Designing a nanobody against a PaREP1 family protein

The target is a PaREP1 family protein from Thermoproteaceae.

Target sequence: MSSIPLKLSKPWKDTEEYRKGRLLEARYESELALKFLDAGLYRNAAGKAFQAWKALLAALAVNYSDELARRFKGIRGTRDGKRVSLTDFIIAFMPIGYMLAVAKVL

Starting nanobody, numbered sequentially along the chain: QVQLVESGGGLVQSGDSLRLSCTASGRLDSDFMVGWYRQAPGKRRELVADIISDDMIIYADSVKGRFTISRDNTKDTVYLQMNSLKPEDTAVYYCNAFNRKTGKTYWGKGTQVTVSS

Modelled complex:
Amino acid sequence: MSSIPLKLSKPWKDTEEYRKGRLLEARYESELALKFLDAGLYRNAAGKAFQAWKALLAALAVNYSDELARRFKGIRGTRDGKRVSLTDFIIAFMPIGYMLAVAKVL
Amino acid sequence: QVQLVESGGGLVQSGDSLRLSCTASGRLDSDFMVGWYRQAPGKRRELVADIISDDMIIYADSVKGRFTISRDNTKDTVYLQMNSLKPEDTAVYYCNAFNRKTGKTYWGKGTQVTVSS
């Protein structure tokens, strides 16, 4: 099952547009999760619920960038060759390995 | 209460196209997420395509680029254009509508699509 086809700004290009995009993503993914749950497609529902939570966490993290920067230090390269703070990287991509640590900060 | 009736199924050969239609007895306004699901013999029902909103459509990976879902709100009808059909597409195809405000799901009775080699 593919991700929903929502195009997102990068948080360092347009922070508020990114936050709004992630909130919309969370809404659509949660609606799909409910539809799949009611339809008895439980694996699909679980996957969409996780994607909804990931998107919501990313949206919330936008407003906690200072707190996150105190916890997550360093620089990461992106695929296009840009260098961003680890905090910006986490907010933009919300890697699964960081999600619990981020949620504890929020 | 919404009733959904599918039509357009049939027996075709590999490579052929078919268009399925699903007509609703009630209004399919923007509160409804509409889609197509299918179930092959011995398999679980699976998603084919869903219209989440006017600008947001998802497809199963197995049908991307070959199938197109659309809706005509003036006719309360949902379509599935199926191109380049394969034997693996053989299934009963079900129309589905989900009201995001009430949480209620409505299913059609299904239409058989059979694709021979």

Every structure here is modelled, and every effect on binding is a prediction rather than a measurement.

1. What does V34D+T105R do to predicted affinity? Result: It leaves it about the same, so the starting design remains the running best. The binder sits in a different pose. In its CDR3 loop, Thr105's hydrogen bond to target Asp38 gives way to a salt bridge from Arg105 to target Glu31, though near the like-charged target Arg27. Gain and cost may cancel. In CDR1, Val34 only brushes target Lys35, and Asp34 makes no lasting contact.

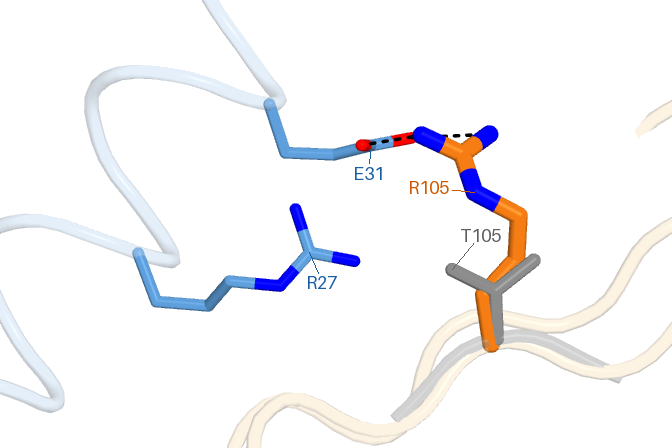
T105R near target Arg27 and Glu31, with the old binder laid onto the new pose, the old side chain gray, the new one orange and target residues blue. The close-ups each come from a single predicted structure, whose polar contacts are dashed; only those that persist from model to model count as bonds in the text.

2. Would I58L+N99H+R100Y+G103A be worth keeping? Result: No, predicted binding declines sharply, and no reliable pose emerges. In the running best, Ile58 of CDR2 rests against target Ile4 and Leu32, while Arg100 of CDR3 forms a salt bridge with target Glu31. Binder Asn99 and Gly103 make little or no contact. Losing the charge pair is a plausible cause, but the four swaps cannot be separated.

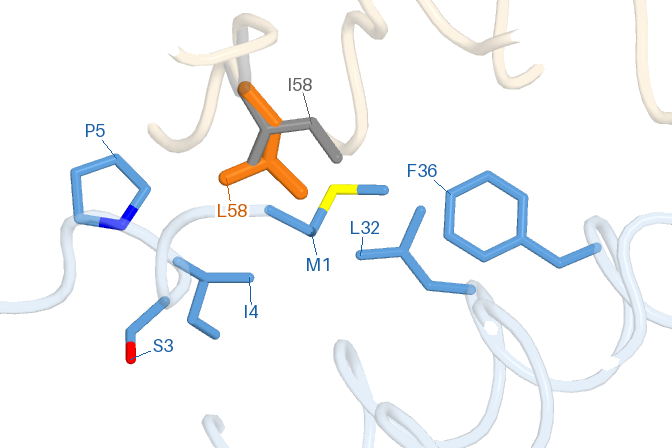
I58L overlaid on the earlier pose, near target Ile4, Leu32 and Phe36.

3. Is the predicted effect of M56L+I58L enhancing, neutral or detrimental? Result: Enhancing, and this variant becomes the running best. Both swaps lie in CDR2. Leu56 keeps methionine's contacts with target Pro5, Leu6 and Tyr28, and Leu58 stays against target Leu32, while both give up target Ile4. Lost contacts do not explain a gain, though leucine, less flexible than methionine, may settle more readily on this hydrophobic patch.

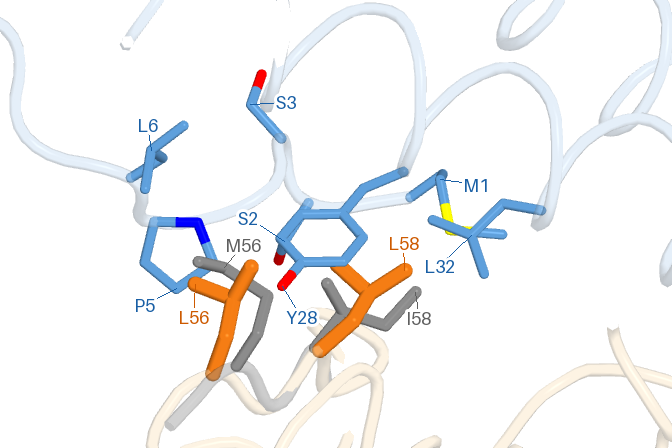
M56L+I58L beside target Pro5, Leu6, Tyr28 and Leu32.

4. Would the V34A+R100Y variant lose grip in the model? Result: Yes, its predicted grip loosens greatly. The pose shifts, and binder Tyr100 lies against target Pro5 and Tyr28, where arginine paired with target Glu31. Binder Ala34 loses valine's faint contact with target Lys35. The new aromatic packing seems a poor trade for the charge pair, although shrinking Val34 could also disturb the nanobody's core.

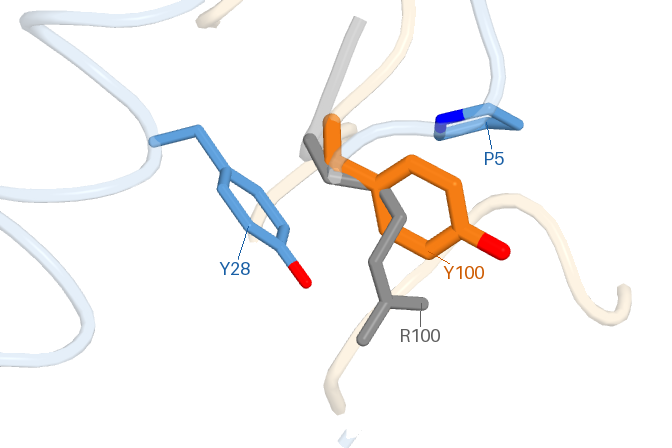
R100Y near target Pro5 and Tyr28, with the old binder laid onto the new pose.

5. Is G35E+D50P+L58V+R100H expected to make the binder stickier? Result: No, it is predicted to be far less sticky, with no dependable pose. The swaps remove two salt bridges, from Asp50 in CDR2 to target Lys35 and from binder Arg100 to target Glu31. Neither proline nor a mostly neutral histidine is a likely substitute. They also shorten binder Leu58 beside target Leu32 and enlarge Gly35 of CDR1, which just reaches target Lys35.

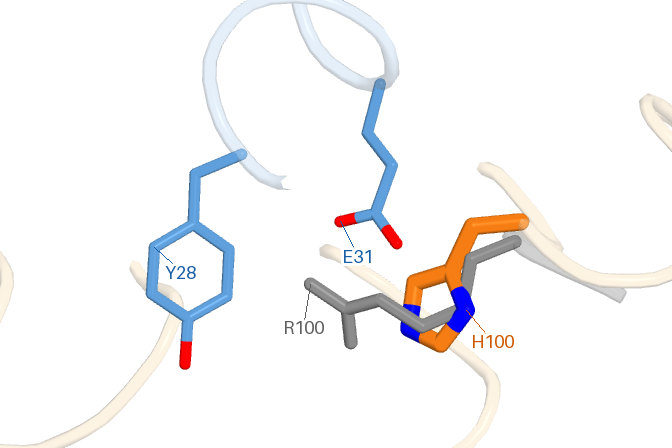
R100H overlaid on the earlier pose, near target Tyr28 and Glu31.

6. How does predicted affinity respond to D29S+F32Y+L58I+R100Y? Result: It falls steeply. In an altered pose, binder Ile58 meets target Lys35 and Phe36 instead of Leu32, and binder Tyr100 again leaves target Glu31 for Pro5 and Tyr28. The two CDR1 positions have no stable target contact before or after. The echo of variant 4 suggests that tyrosine at 100 favors a poorer arrangement.

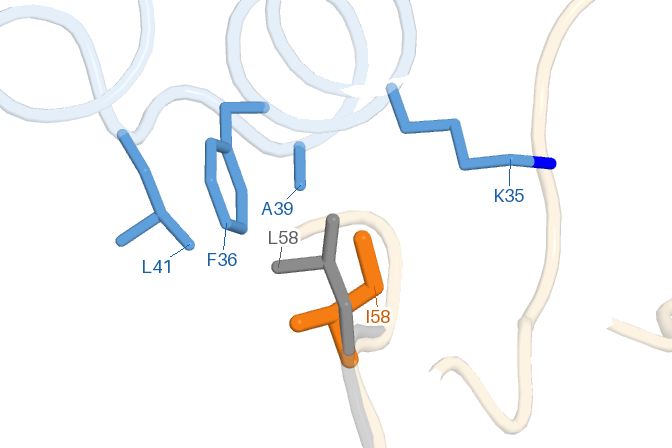
L58I near target Lys35, Phe36, Ala39 and Leu41, with the old binder laid onto the new pose.

7. If S53L+L58G+F98P+T105I were adopted, would it earn its place? Result: No, modelled binding is much weaker and the pose is uncertain. Glycine removes the side chain that covers target Leu32. In CDR3, proline replaces the ring lying against target Leu34 and Lys35, and isoleucine lacks the hydroxyl that Thr105 can offer target Asp38. Binder Ser53 only grazes target Tyr28. Several losses may add up here.

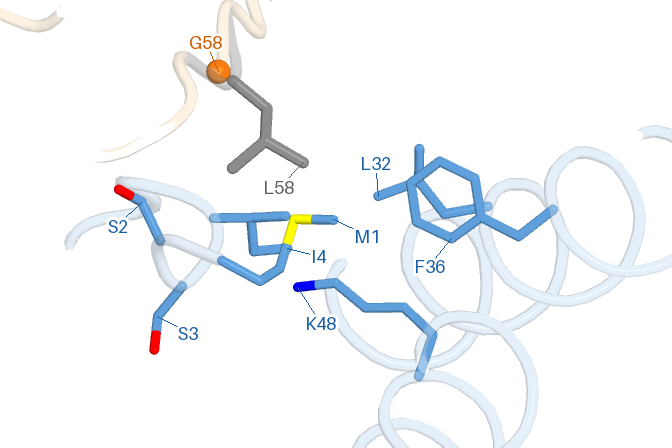
L58G overlaid on the earlier pose, near target Ile4, Leu32 and Phe36.

8. How would you classify G35F+S53R for predicted affinity: enhancing, neutral or detrimental? Result: Strongly detrimental, with no convincing pose. Binder Gly35 and Ser53 make only glancing contact, with target Lys35 and Tyr28 respectively. A position with little contact need not have spare room, and either bulky replacement could crowd the interface.

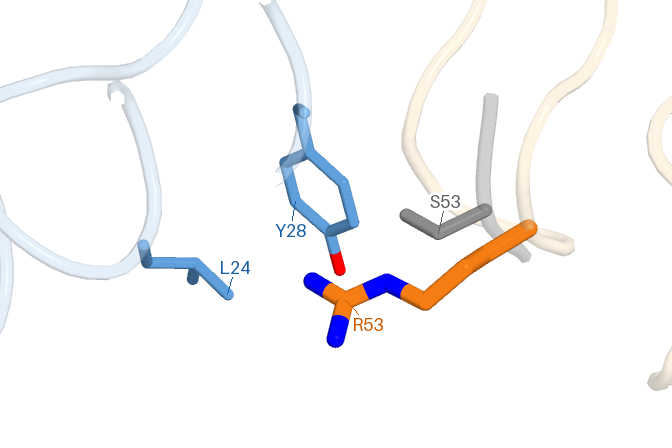
S53R overlaid on the earlier pose, near target Leu24 and Tyr28.

9. Would G35F+F98I loosen the modelled grip? Result: Yes, greatly, and the model cannot place the binder with confidence. Target Lys35 is normally surrounded by binder Met33, Tyr37, Asp50, Asn96 and Phe98. A ring at binder position 35 may intrude on that pocket, while isoleucine at 98 removes a flat surface suited to the lysine's hydrocarbon stem.

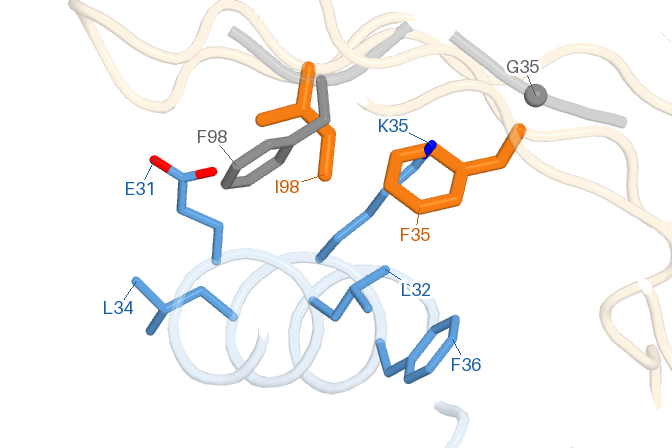
G35F+F98I overlaid on the earlier pose, near target Leu32, Leu34 and Lys35.

10. Does D50Y+I57Y+F98Y+G103H make for a stickier binder in the prediction? Result: No, predicted binding is far weaker, and no pose is trustworthy. Tyr50 cannot supply aspartate's negative charge to target Lys35, and Tyr98 adds a hydroxyl to the ring beside target Leu34. Binder Ile57 and Gly103 merely skim target Pro5 and Asp38. The missing salt bridge is a likely contributor, though added bulk may matter too.

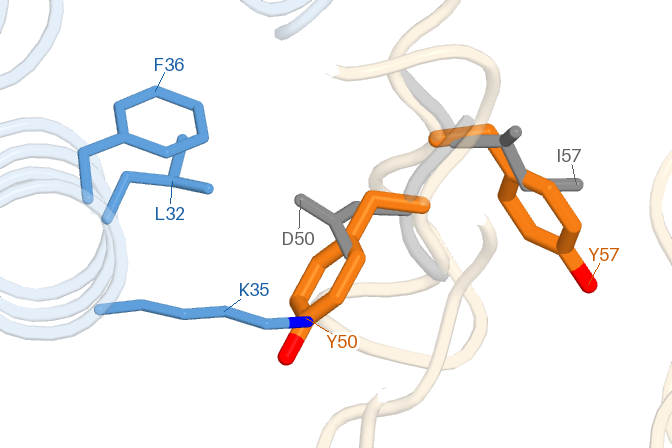
D50Y+I57Y overlaid on the earlier pose, near target Leu32, Lys35 and Phe36.

11. What happens to computed affinity with L56I+N96D+F98W+R100G? Result: It drops a long way, leaving the pose unresolved. Aspartate at 96 might seem a good partner for target Lys35, but CDR3's Asn96 already hydrogen-bonds to it, and binder Asp50 supplies a charge. Meanwhile Trp98 enlarges a ring in that pocket, Gly100 abandons target Glu31, and Ile56 reshapes the side chain facing target Pro5, Leu6 and Tyr28. No single swap can be blamed.

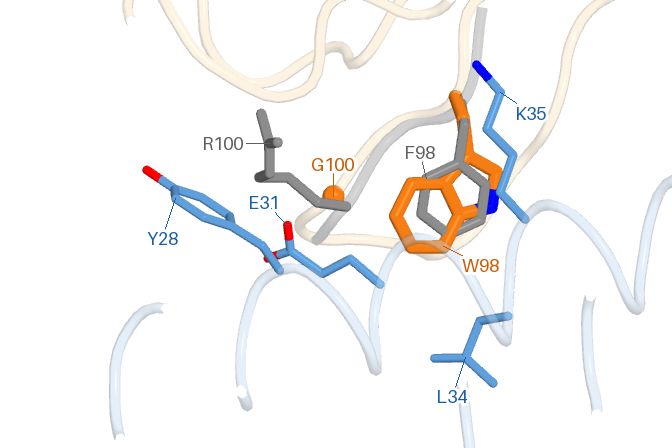
F98W+R100G overlaid on the earlier pose, near target Glu31, Leu34 and Lys35.

12. Would G35Y+I57Y be worth carrying forward? Result: No, expected binding worsens greatly, without a credible pose. Each tyrosine replaces a residue in marginal contact, binder Gly35 with target Lys35 and binder Ile57 with target Pro5. Together with the phenylalanine variants, this suggests that position 35 has no room for a ring, though Tyr57 may share responsibility.

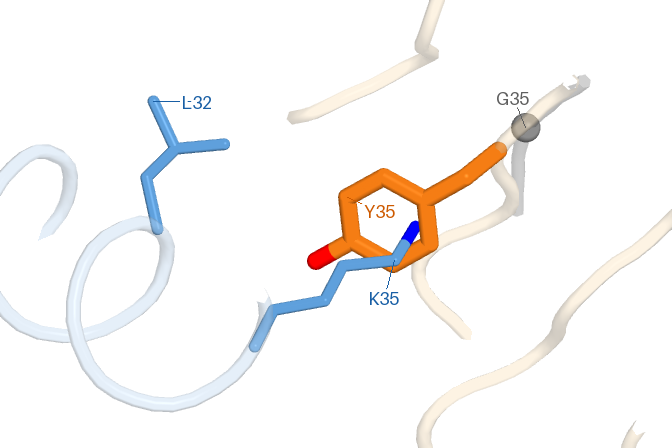
G35Y overlaid on the earlier pose, near target Leu32 and Lys35.

13. Is I52L+L56P predicted to be enhancing, neutral or detrimental? Result: Neutral, so the running best stands. The pose changes, however. In CDR2, Ile52 contacts target Ile4, Tyr28 and Leu32, whereas Leu52 meets target Leu32, Lys35 and Phe36. Binder Pro56 loses leucine's hold on target Pro5, Leu6 and Tyr28. Hydrophobic packing in the new arrangement may offset what is lost.

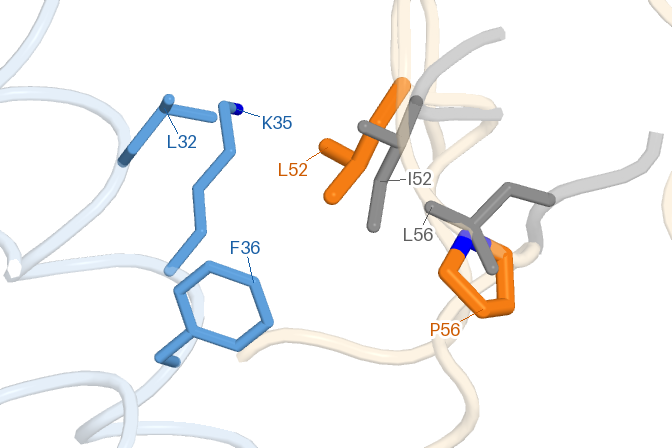
I52L+L56P near target Leu32, Lys35 and Phe36, with the old binder laid onto the new pose.

14. Would the D31N+I57M+N99Q+R100K variant lose its hold in the model? Result: No, its predicted grip tightens, and it becomes the running best. Binder Lys100 still lies against target Glu31, without arginine's salt bridge but also without its closeness to the positive target Arg27. Relief of that repulsion may help, and the salt bridge appears dispensable. Binder Asp50 gains contact with target Leu32. Binder positions 31 and 99 still make no lasting contact, and Met57 grazes target Pro5 as isoleucine did. The credit belongs to the four swaps jointly.

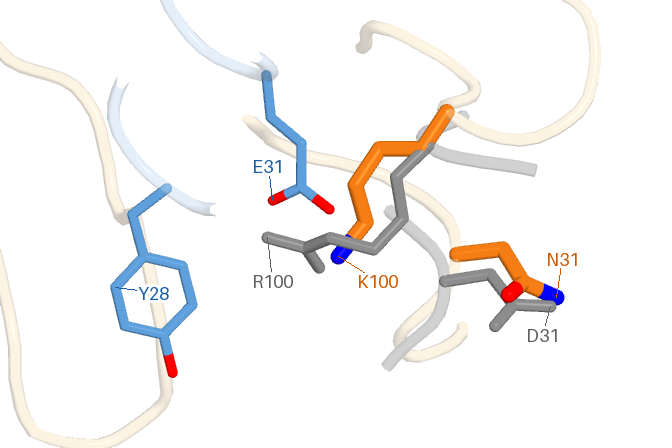
D31N+R100K, with target Tyr28 and Glu31.

15. Is the binder predicted to be stickier with S53N+L58I+Q99N+K100Y? Result: No, it is less sticky in the model, and its pose changes. Binder Asn53 hydrogen-bonds to target Ser2 and Tyr28, and binder Ile58 moves from target Leu32 to Lys35 and Phe36. Binder Tyr100 leaves target Glu31 for Ile4, Pro5 and Tyr28, adding a backbone hydrogen bond to target Arg27. Position 99 remains unengaged. The new bonds apparently do not repay the loss of the earlier arrangement.

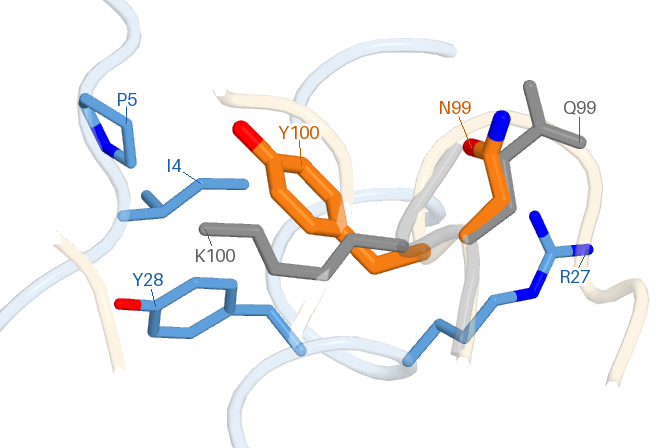
Q99N+K100Y, with target Ile4, Pro5, Arg27 and Tyr28 and the old binder laid onto the new pose.

16. What does G35D+N96D do to expected affinity? Result: It reduces it sharply, and no firm pose is found. Both swaps put negative charge near target Lys35, which binder Gly35 brushes and binder Asn96 hydrogen-bonds. With binder Asp50 already there, three acids would cluster around one lysine, probably repelling each other and proving costly to bury.

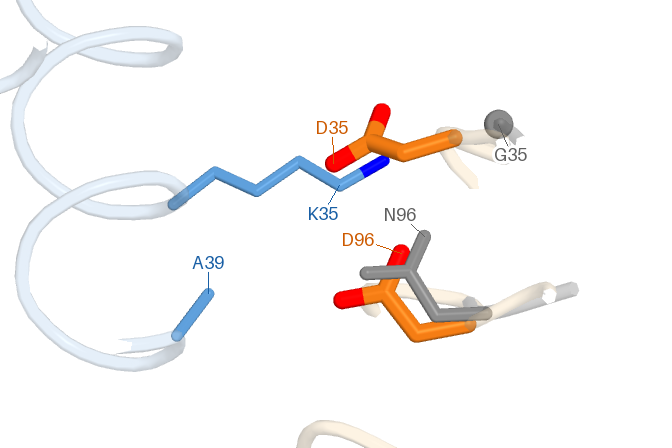
G35D+N96D overlaid on the earlier pose, near target Lys35 and Ala39.

17. Would G35Q+F98Y be worth adopting? Result: No, predicted binding declines steeply, and the pose is in doubt. Glutamine fills the space binder Gly35 leaves near target Lys35, and tyrosine adds a polar tip to the ring against target Leu34 and Lys35. Acidic, aromatic and neutral polar replacements for Gly35 have all fared badly, pointing to size as the problem, although each came with other swaps.

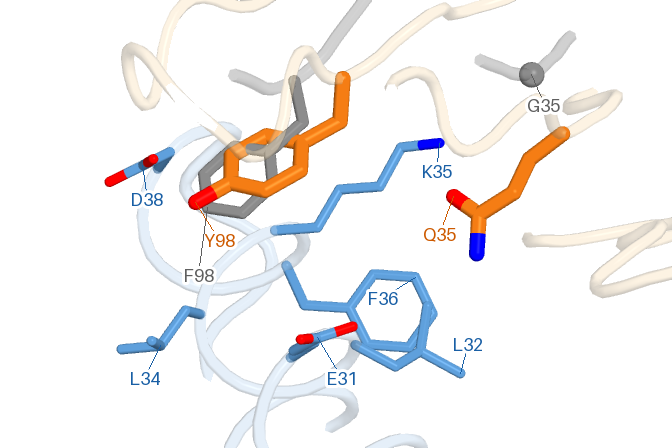
G35Q+F98Y among target Glu31, Leu32, Leu34, Lys35, Phe36 and Asp38.

18. Where does S30D+D54R+M57I+K100F fall in the prediction: enhancing, neutral or detrimental? Result: Strongly detrimental, with no reliable pose. Phenylalanine replaces the positive binder Lys100 next to target Glu31, plausibly a poor match for an acidic neighbor. Ser30 in CDR1 and Asp54 in CDR2 have no stable target contacts, and binder Met57 only skims target Pro5, so contacts say little about those swaps.

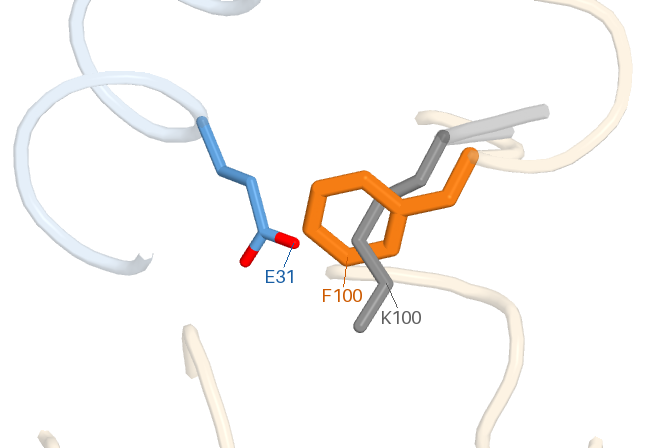
K100F overlaid on the earlier pose, near target Glu31.

The best design overall is variant 14, which carries M56L+I58L together with D31N+I57M+N99Q+R100K. It is predicted to bind far better than the starting nanobody, and its modelled interface is moderately confident.

Final sequence: QVQLVESGGGLVQSGDSLRLSCTASGRLDSNFMVGWYRQAPGKRRELVADIISDDLMLYADSVKGRFTISRDNTKDTVYLQMNSLKPEDTAVYYCNAFQKKTGKTYWGKGTQVTVSS

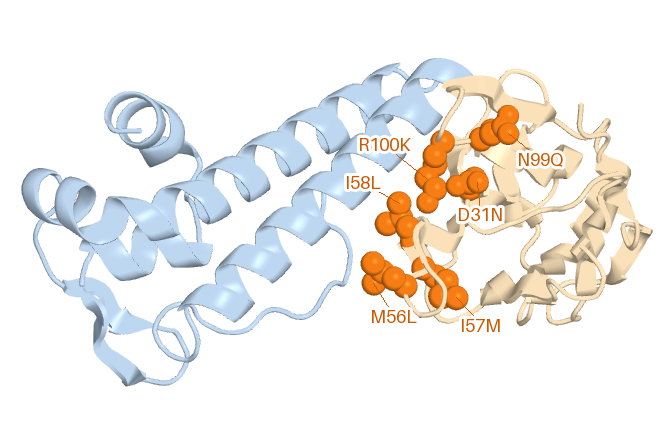
The whole final complex, with the target pale blue, the binder pale orange and side chains that differ from the start as orange spheres.

The predictions favor a binder built around target Lys35, on a helix. Binder Asp50 provides the salt bridge, Asn96 a hydrogen bond, and Met33 both packing and a backbone hydrogen bond. Tyr37 and Phe98 add aromatic walls, with Gly35 apparently leaving room.

Around that center, they favor hydrophobic side chains. Binder Ile52, Leu56 and Leu58 cover target Tyr28, Leu32 and the loop from Ile4 to Leu6. In the framework, Tyr37 and Leu47 meet target Phe36, and Trp107 meets target Ala39. The polar edge suits a long, positive residue at binder position 100, lysine in the best design, beside target Glu31, and a hydrogen-bonding Thr105 beside target Asp38.

The predictions argue against enlarging binder Gly35, replacing Asp50 or Phe98, adding acids around target Lys35, or putting an aromatic residue or glycine at binder position 100. Because every variant combines swaps, these are inferences from recurring patterns, and the gains come from conservative swaps that preserve the pose.